# A two-helix minibinder against DksA

The starting design is a 66-residue minibinder that lays two helices against a patch of helices and loops on DksA from Vibrionaceae. Every structure described here, and every gain, loss or neutral effect, is a computational estimate rather than a measurement.

Target sequence: MLDIKKVAQLQQNLESEKEEVRSRLEDALIRLTGLETSHVPTAHLIKLCRHESEKLHEDGLRLEKIDAAICAIHTGLFGLCADCEEEIDAHDLEKDAAEPRCSSCREHSLYVHDRPQ

Starting binder: SRERERKKATIRMLIRIAEDSLKEARARLAEMKASGDASPAAIQNVKDEIRFPKDFIPKLEEQLKK

Structure prediction before any mutation:
Amino acid sequence: MLDIKKVAQLQQNLESEKEEVRSRLEDALIRLTGLETSHVPTAHLIKLCRHESEKLHEDGLRLEKIDAAICAIHTGLFGLCADCEEEIDAHDLEKDAAEPRCSSCREHSLYVHDRPQ
Amino acid sequence: SRERERKKATIRMLIRIAEDSLKEARARLAEMKASGDASPAAIQNVKDEIRFPKDFIPKLEEQLKK
């Protein structure tokens, strides 16, 4: 079970990575459009990147995972599997605080789909 | 040039995405107002989601003219 101090550290890590990914996506948007853009809402960055090149697509998916994890912290749902609502192993969350599924649900997704919806 | 045409194609795609996002955000705002259950903060977040594409689309359209 993750304690309050550990959750706070993971949240800080998530917030730091969120800004790194957002910065890369905003820079790419400037290159693609020739427009100086800043403070693009996260939801719009995610949508704009879903249909782009492989690299931007991956960053958009990562941002979506990070944003969902931060939202889960704010709503008290952090650490619960998105599919079955069981607790995600603390070790998995320490490896990747944005992990949305428990190990059991990850194993099932290997057959059907390995990307989050 | 081919580079210029690829950039224009990318910009046209970004416009379509922004227009879809605007339509979705407006529909969501209308639902929130009709239900009356949404907090003022949630309503403001959706209004901000509307404001960005409203400002962004005309800028993208201007880039197509260059």

On the binder's first helix, T10, I11 and L14 cover target L29, L32, T33 and L48. Binder M13 rests against target E52, binder I17 meets target K47, L48 and H51, and binder E24 forms a salt bridge with target K47. On the second helix, E49, F52 and P53 gather around target H44, with F52 also reaching target V40 and P41. Farther along, binder F56, K59, L60 and Q63 surround target L35.

Each mutant is made from and compared with the template, meaning the best design so far.

1. The edit Q63->R changes a glutamine near the end of the second helix that leans on target L35. The sequence containing it is predicted to bind about as tightly as the template, which stays as it is. The arginine keeps the L35 contact, lies against target T33 and hydrogen-bonds to its backbone. The cost of ordering a long, flexible side chain may offset these additions.

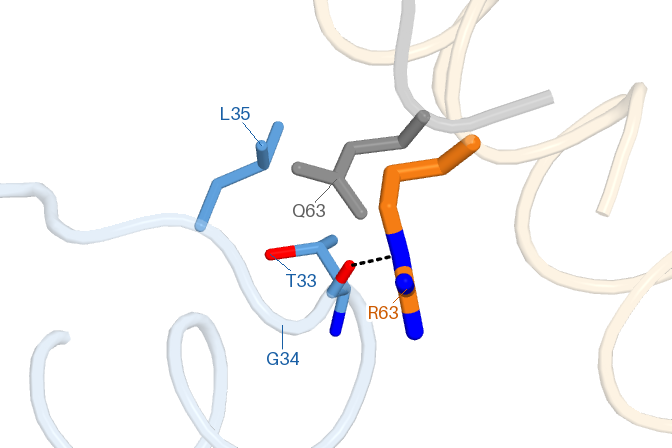
Q63->R beside target T33, G34 and L35, with the old side chain gray, the new one orange and target residues blue. Dashes in these pictures mark polar contacts in a single prediction; the description keeps to bonds found in a majority of the models.

2. E24->D shortens the first-helix acid that pairs with target K47. The mutant's predicted affinity is similar to the template's, and the edit is not kept. D24 retains the salt bridge, and binder D20 also pairs with K47. The flexible lysine can probably reach an acid of either length.

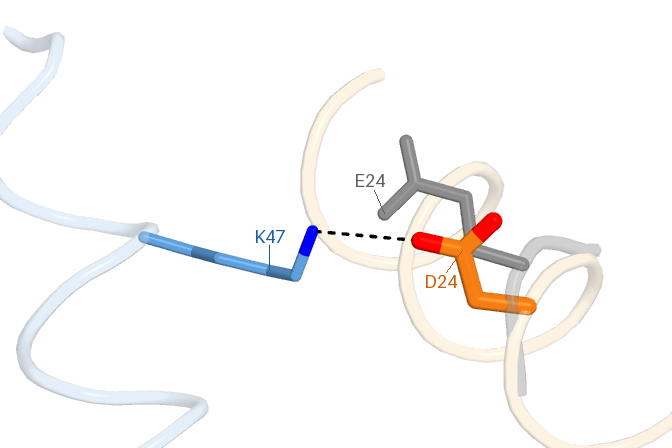
E24->D shown with target K47.

3. L14->F puts an aromatic ring midway along the first helix, where leucine touches target L29 and L48. Built into the template, the edit tightens predicted binding and is carried forward. F14 keeps both contacts and extends to target T33 and E52, while binder T10 loses target L32 and binder E24 loses its salt bridge. The larger side chain probably fills this mostly nonpolar surface well enough to outweigh those losses.

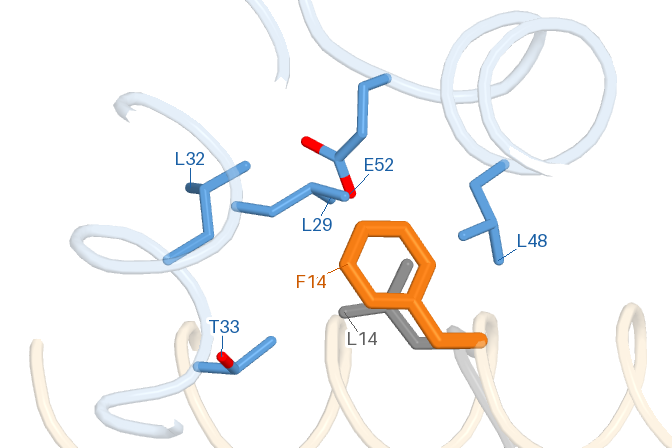
L14->F among target L29, L32, T33, L48 and E52.

4. I11->Y replaces a first-helix isoleucine that sits against target T33. The edit is predicted to leave complex formation essentially unaffected, so I11 stays. The tyrosine holds that contact and hydrogen-bonds to the T33 backbone. The salt bridge from binder E24 returns and binder F56 reaches target L29, but binder K7 loses target L32 and T33. The gains and losses may simply cancel.

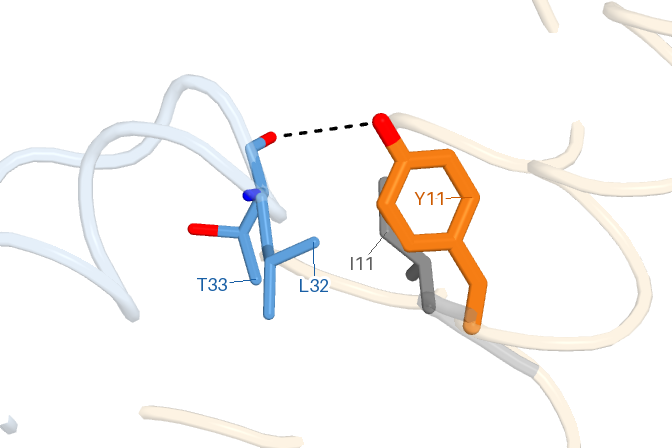
I11->Y beside target L32 and T33.

5. F52->L removes the second-helix ring that lies across target V40, P41 and H44. The sequence containing it is predicted to bind more loosely, and the template keeps F52. The mutant cannot be placed reliably on the target, so its contacts are unknown. Leucine may lack the broad, flat face needed to span these residues.

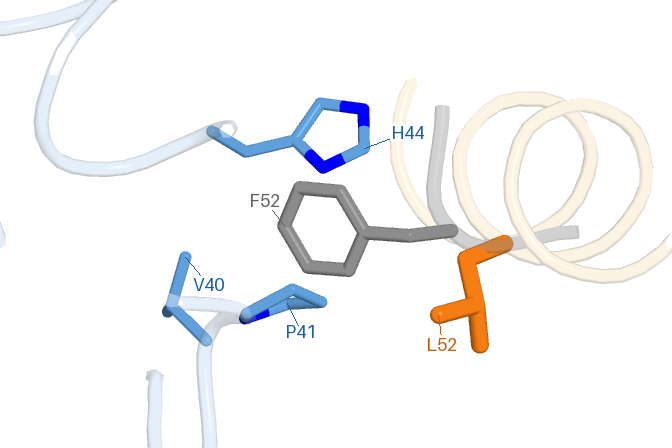
F52->L laid onto the earlier design's pose, with target V40, P41 and H44.

6. K7->E reverses the charge of an early first-helix residue that touches target L32 and T33. Computed affinity is close to that of the template, which is unchanged. The glutamate makes no lasting contact, while binder F14 gains target L32 and binder E49 gains a backbone hydrogen bond with target H44. Either the lysine contributes little or these shifts make up for its loss.

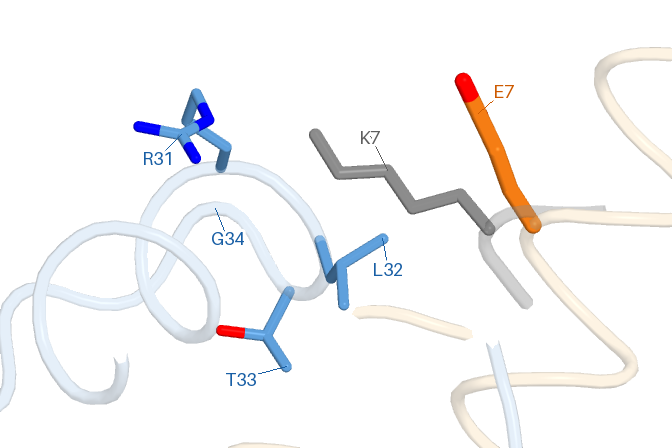
K7->E near target R31, L32, T33 and G34.

7. M13->H replaces a first-helix methionine that, in the current template, rests on target H51. Introducing the edit strengthens modelled binding, and this mutant becomes the template. H13 hydrogen-bonds to target E52, suggesting that a polar partner suits that acid. Binder F14 and E49 gain the same contacts as in mutant 6, where they bring no net benefit, so the bond to E52 is the likelier cause.

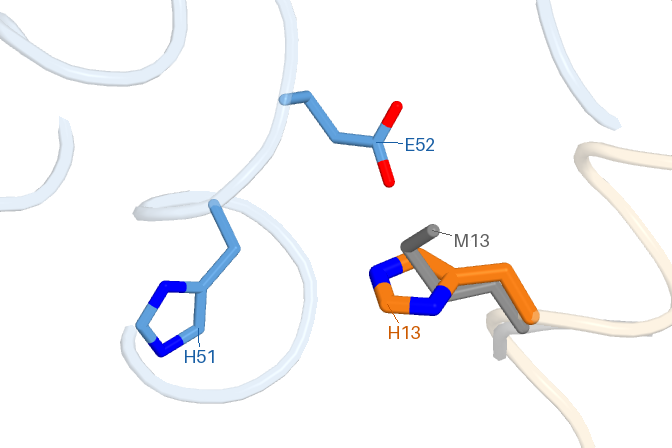
M13->H with target H51 and E52.

8. F56->V shrinks a second-helix residue that contacts target L35 and L48. The edit is predicted to strongly disfavor complex formation and is dropped. No dependable bound arrangement emerges, so there are no new contacts to read. Valine is probably too short to bridge the two leucines, and its branched side chain is also less suited to a helix.

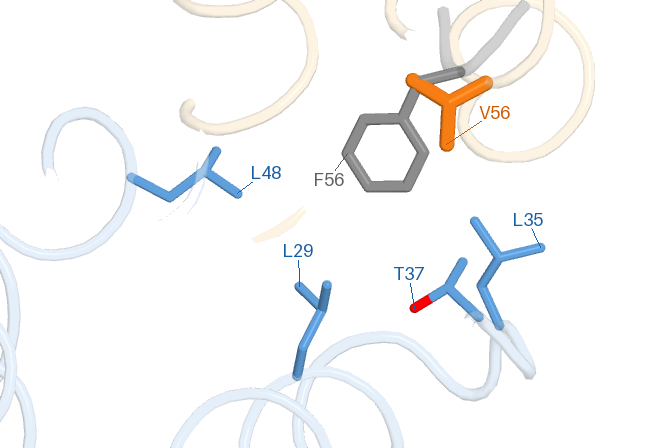
F56->V among target L29, L35, T37 and L48.

9. I11->L moves the branch point of the binder side chain lying on target T33. The resulting sequence is expected to bind with much the same tightness, and the template keeps I11. Leucine makes the same contact. Together with the tyrosine result, this suggests that the position accepts bulky side chains of various shapes.

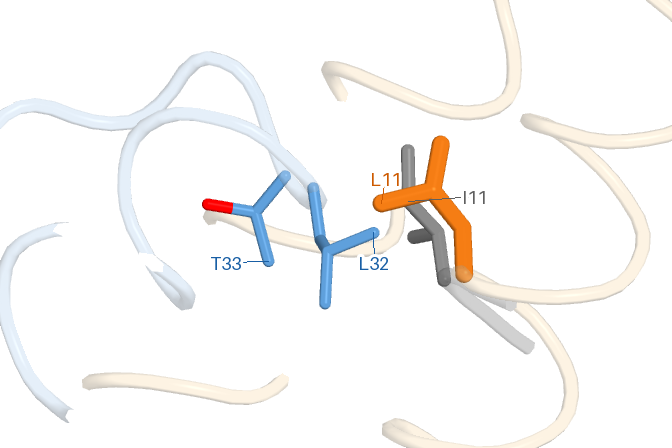
I11->L beside target L32 and T33.

10. K7->M puts an uncharged side chain in place of the binder lysine, which now only grazes target L32 and T33. The mutant's predicted affinity is higher, and the edit joins the template. M7 settles against both residues. Elsewhere, binder S21 gains a hydrogen bond to target K47 and binder F14 loses target L32. A nonpolar chain probably covers this patch more readily than lysine or glutamate, whose charged ends prefer water.

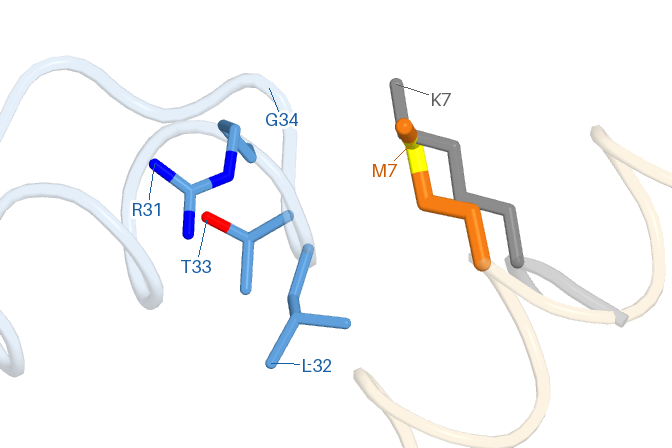
K7->M near target R31, L32, T33 and G34.

11. F52->W enlarges the binder ring that covers target V40, P41 and H44. Engineered into the template, it loosens predicted binding and is not retained. Tryptophan keeps those contacts and adds target L48, so the contacts alone do not explain the decline. The larger ring may fit the site less comfortably.

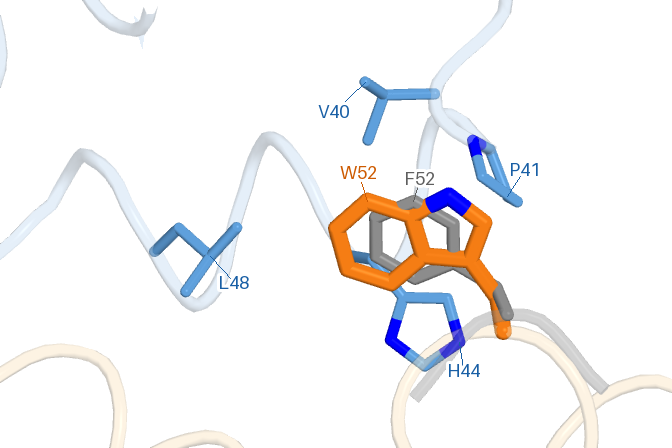
F52->W with target V40, P41, H44 and L48.

12. F52->Y adds a hydroxyl to the same ring over target V40, P41 and H44. The edit is computed to disfavor complex formation by a wide margin, and F52 stays. Tyrosine touches the same residues, while binder S21 loses its hydrogen bond to target K47. That seems too little to account for so large a drop. One possibility is that the hydroxyl is partly buried without a partner.

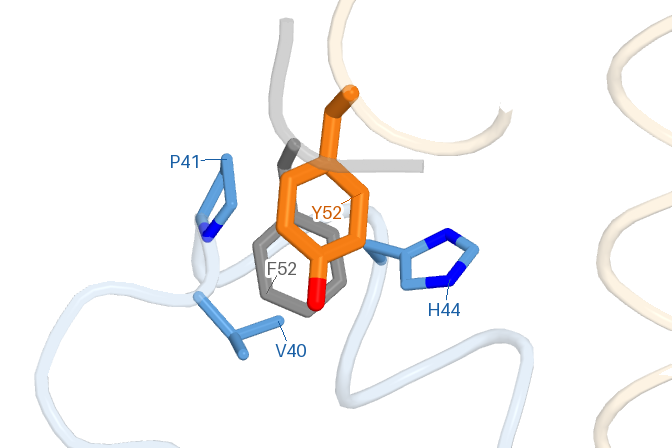
F52->Y with target V40, P41 and H44.

13. I17->M exchanges a branched first-helix residue, in contact with target K47 and L48, for a longer, unbranched one. The sequence containing it is predicted to bind less tightly, so the template keeps I17. Methionine leaves both residues and lies against target H51 instead. The compact isoleucine probably does more to seal the nonpolar surface around target L48.

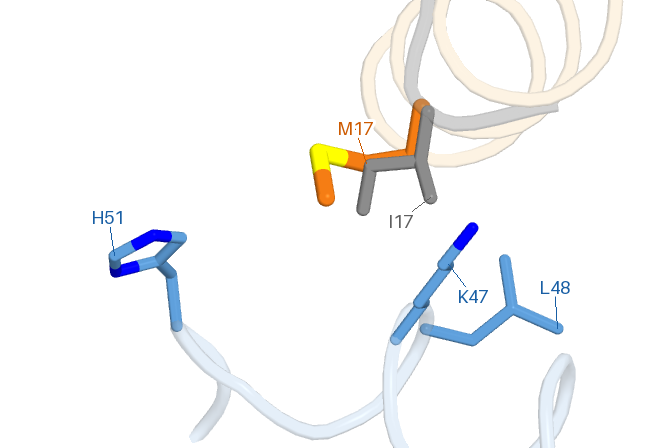
I17->M beside target K47, L48 and H51.

14. H13->K places a positive charge where the binder histidine now only brushes target H51 and E52. Modelled affinity is higher than the template's, and the edit is carried forward. K13 forms a salt bridge with target E52, while binder F14 regains target L32 and binder F56 reaches target L29. The progression from methionine to histidine to lysine suggests that this acid prefers a hydrogen-bond donor, especially a long, charged one.

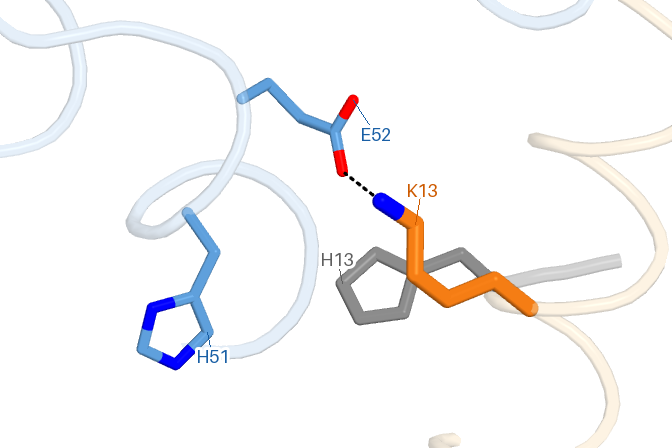
H13->K with target H51 and E52.

15. E49->H replaces the second-helix glutamate that makes a backbone hydrogen bond with target H44. Placed in the template, the edit greatly weakens predicted binding and is discarded. The bond disappears, and histidine only skims target A43, H44 and K47. Binder T10 and F14 also lose target L32, and binder F56 loses target L29. Such distant losses suggest that the glutamate helps seat the whole binder.

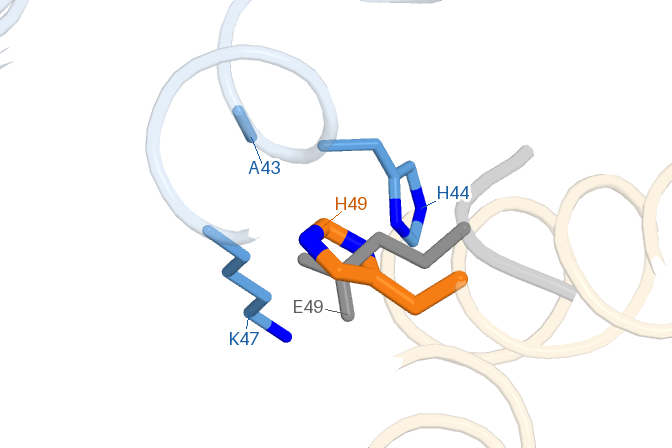
E49->H near target A43, H44 and K47.

16. V46->T introduces a hydroxyl at a second-helix position that has no persistent contact with the target. The edit is expected to make little difference to complex formation, and the template keeps V46. Threonine likewise stays clear of the target, which probably explains why this similarly sized replacement is tolerated.

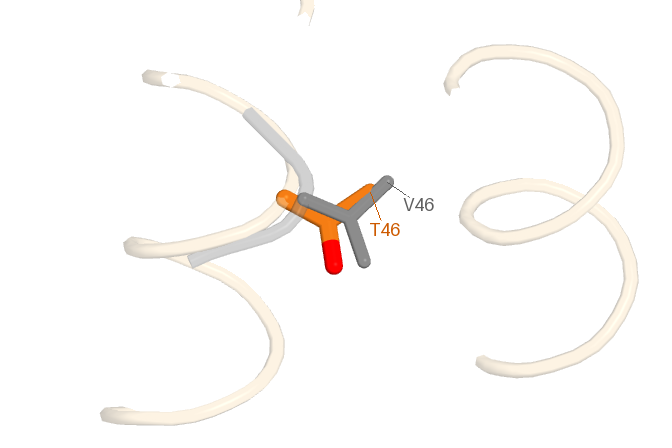
V46->T, with no target residue close enough to be drawn.

The best design overall carries K7->M, L14->F and M13->K, the last reached by way of histidine. It is predicted to bind far better than the starting design, and its interface is modelled with confidence.

Final binder: SRERERMKATIRKFIRIAEDSLKEARARLAEMKASGDASPAAIQNVKDEIRFPKDFIPKLEEQLKK

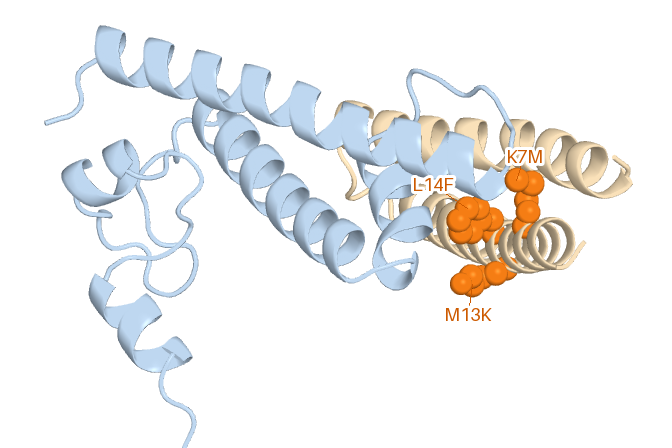
The whole final complex, with the target pale blue, the binder pale orange and the side chains that differ from the start as orange spheres.

The predictions favor a binder with a nonpolar center over target L29, L32, T33, L35 and L48. Phenylalanines at binder positions 14 and 56 span much of this surface, with a branched isoleucine at 17 and an uncharged methionine at 7 covering its edges. Over target V40, P41 and H44, they favor phenylalanine at binder position 52 above leucine, tryptophan and especially tyrosine. The preferred polar contacts are a lysine at 13 for target E52 and a glutamate at 49 for the backbone hydrogen bond with target H44.

Binder positions 11, 24, 46 and 63 tolerate the replacements tried, and added hydrogen bonds to the backbone of target T33 bring no clear predicted gain. The changes to avoid are methionine at binder position 17, any of the tested replacements for F52, valine at 56 and histidine at 49.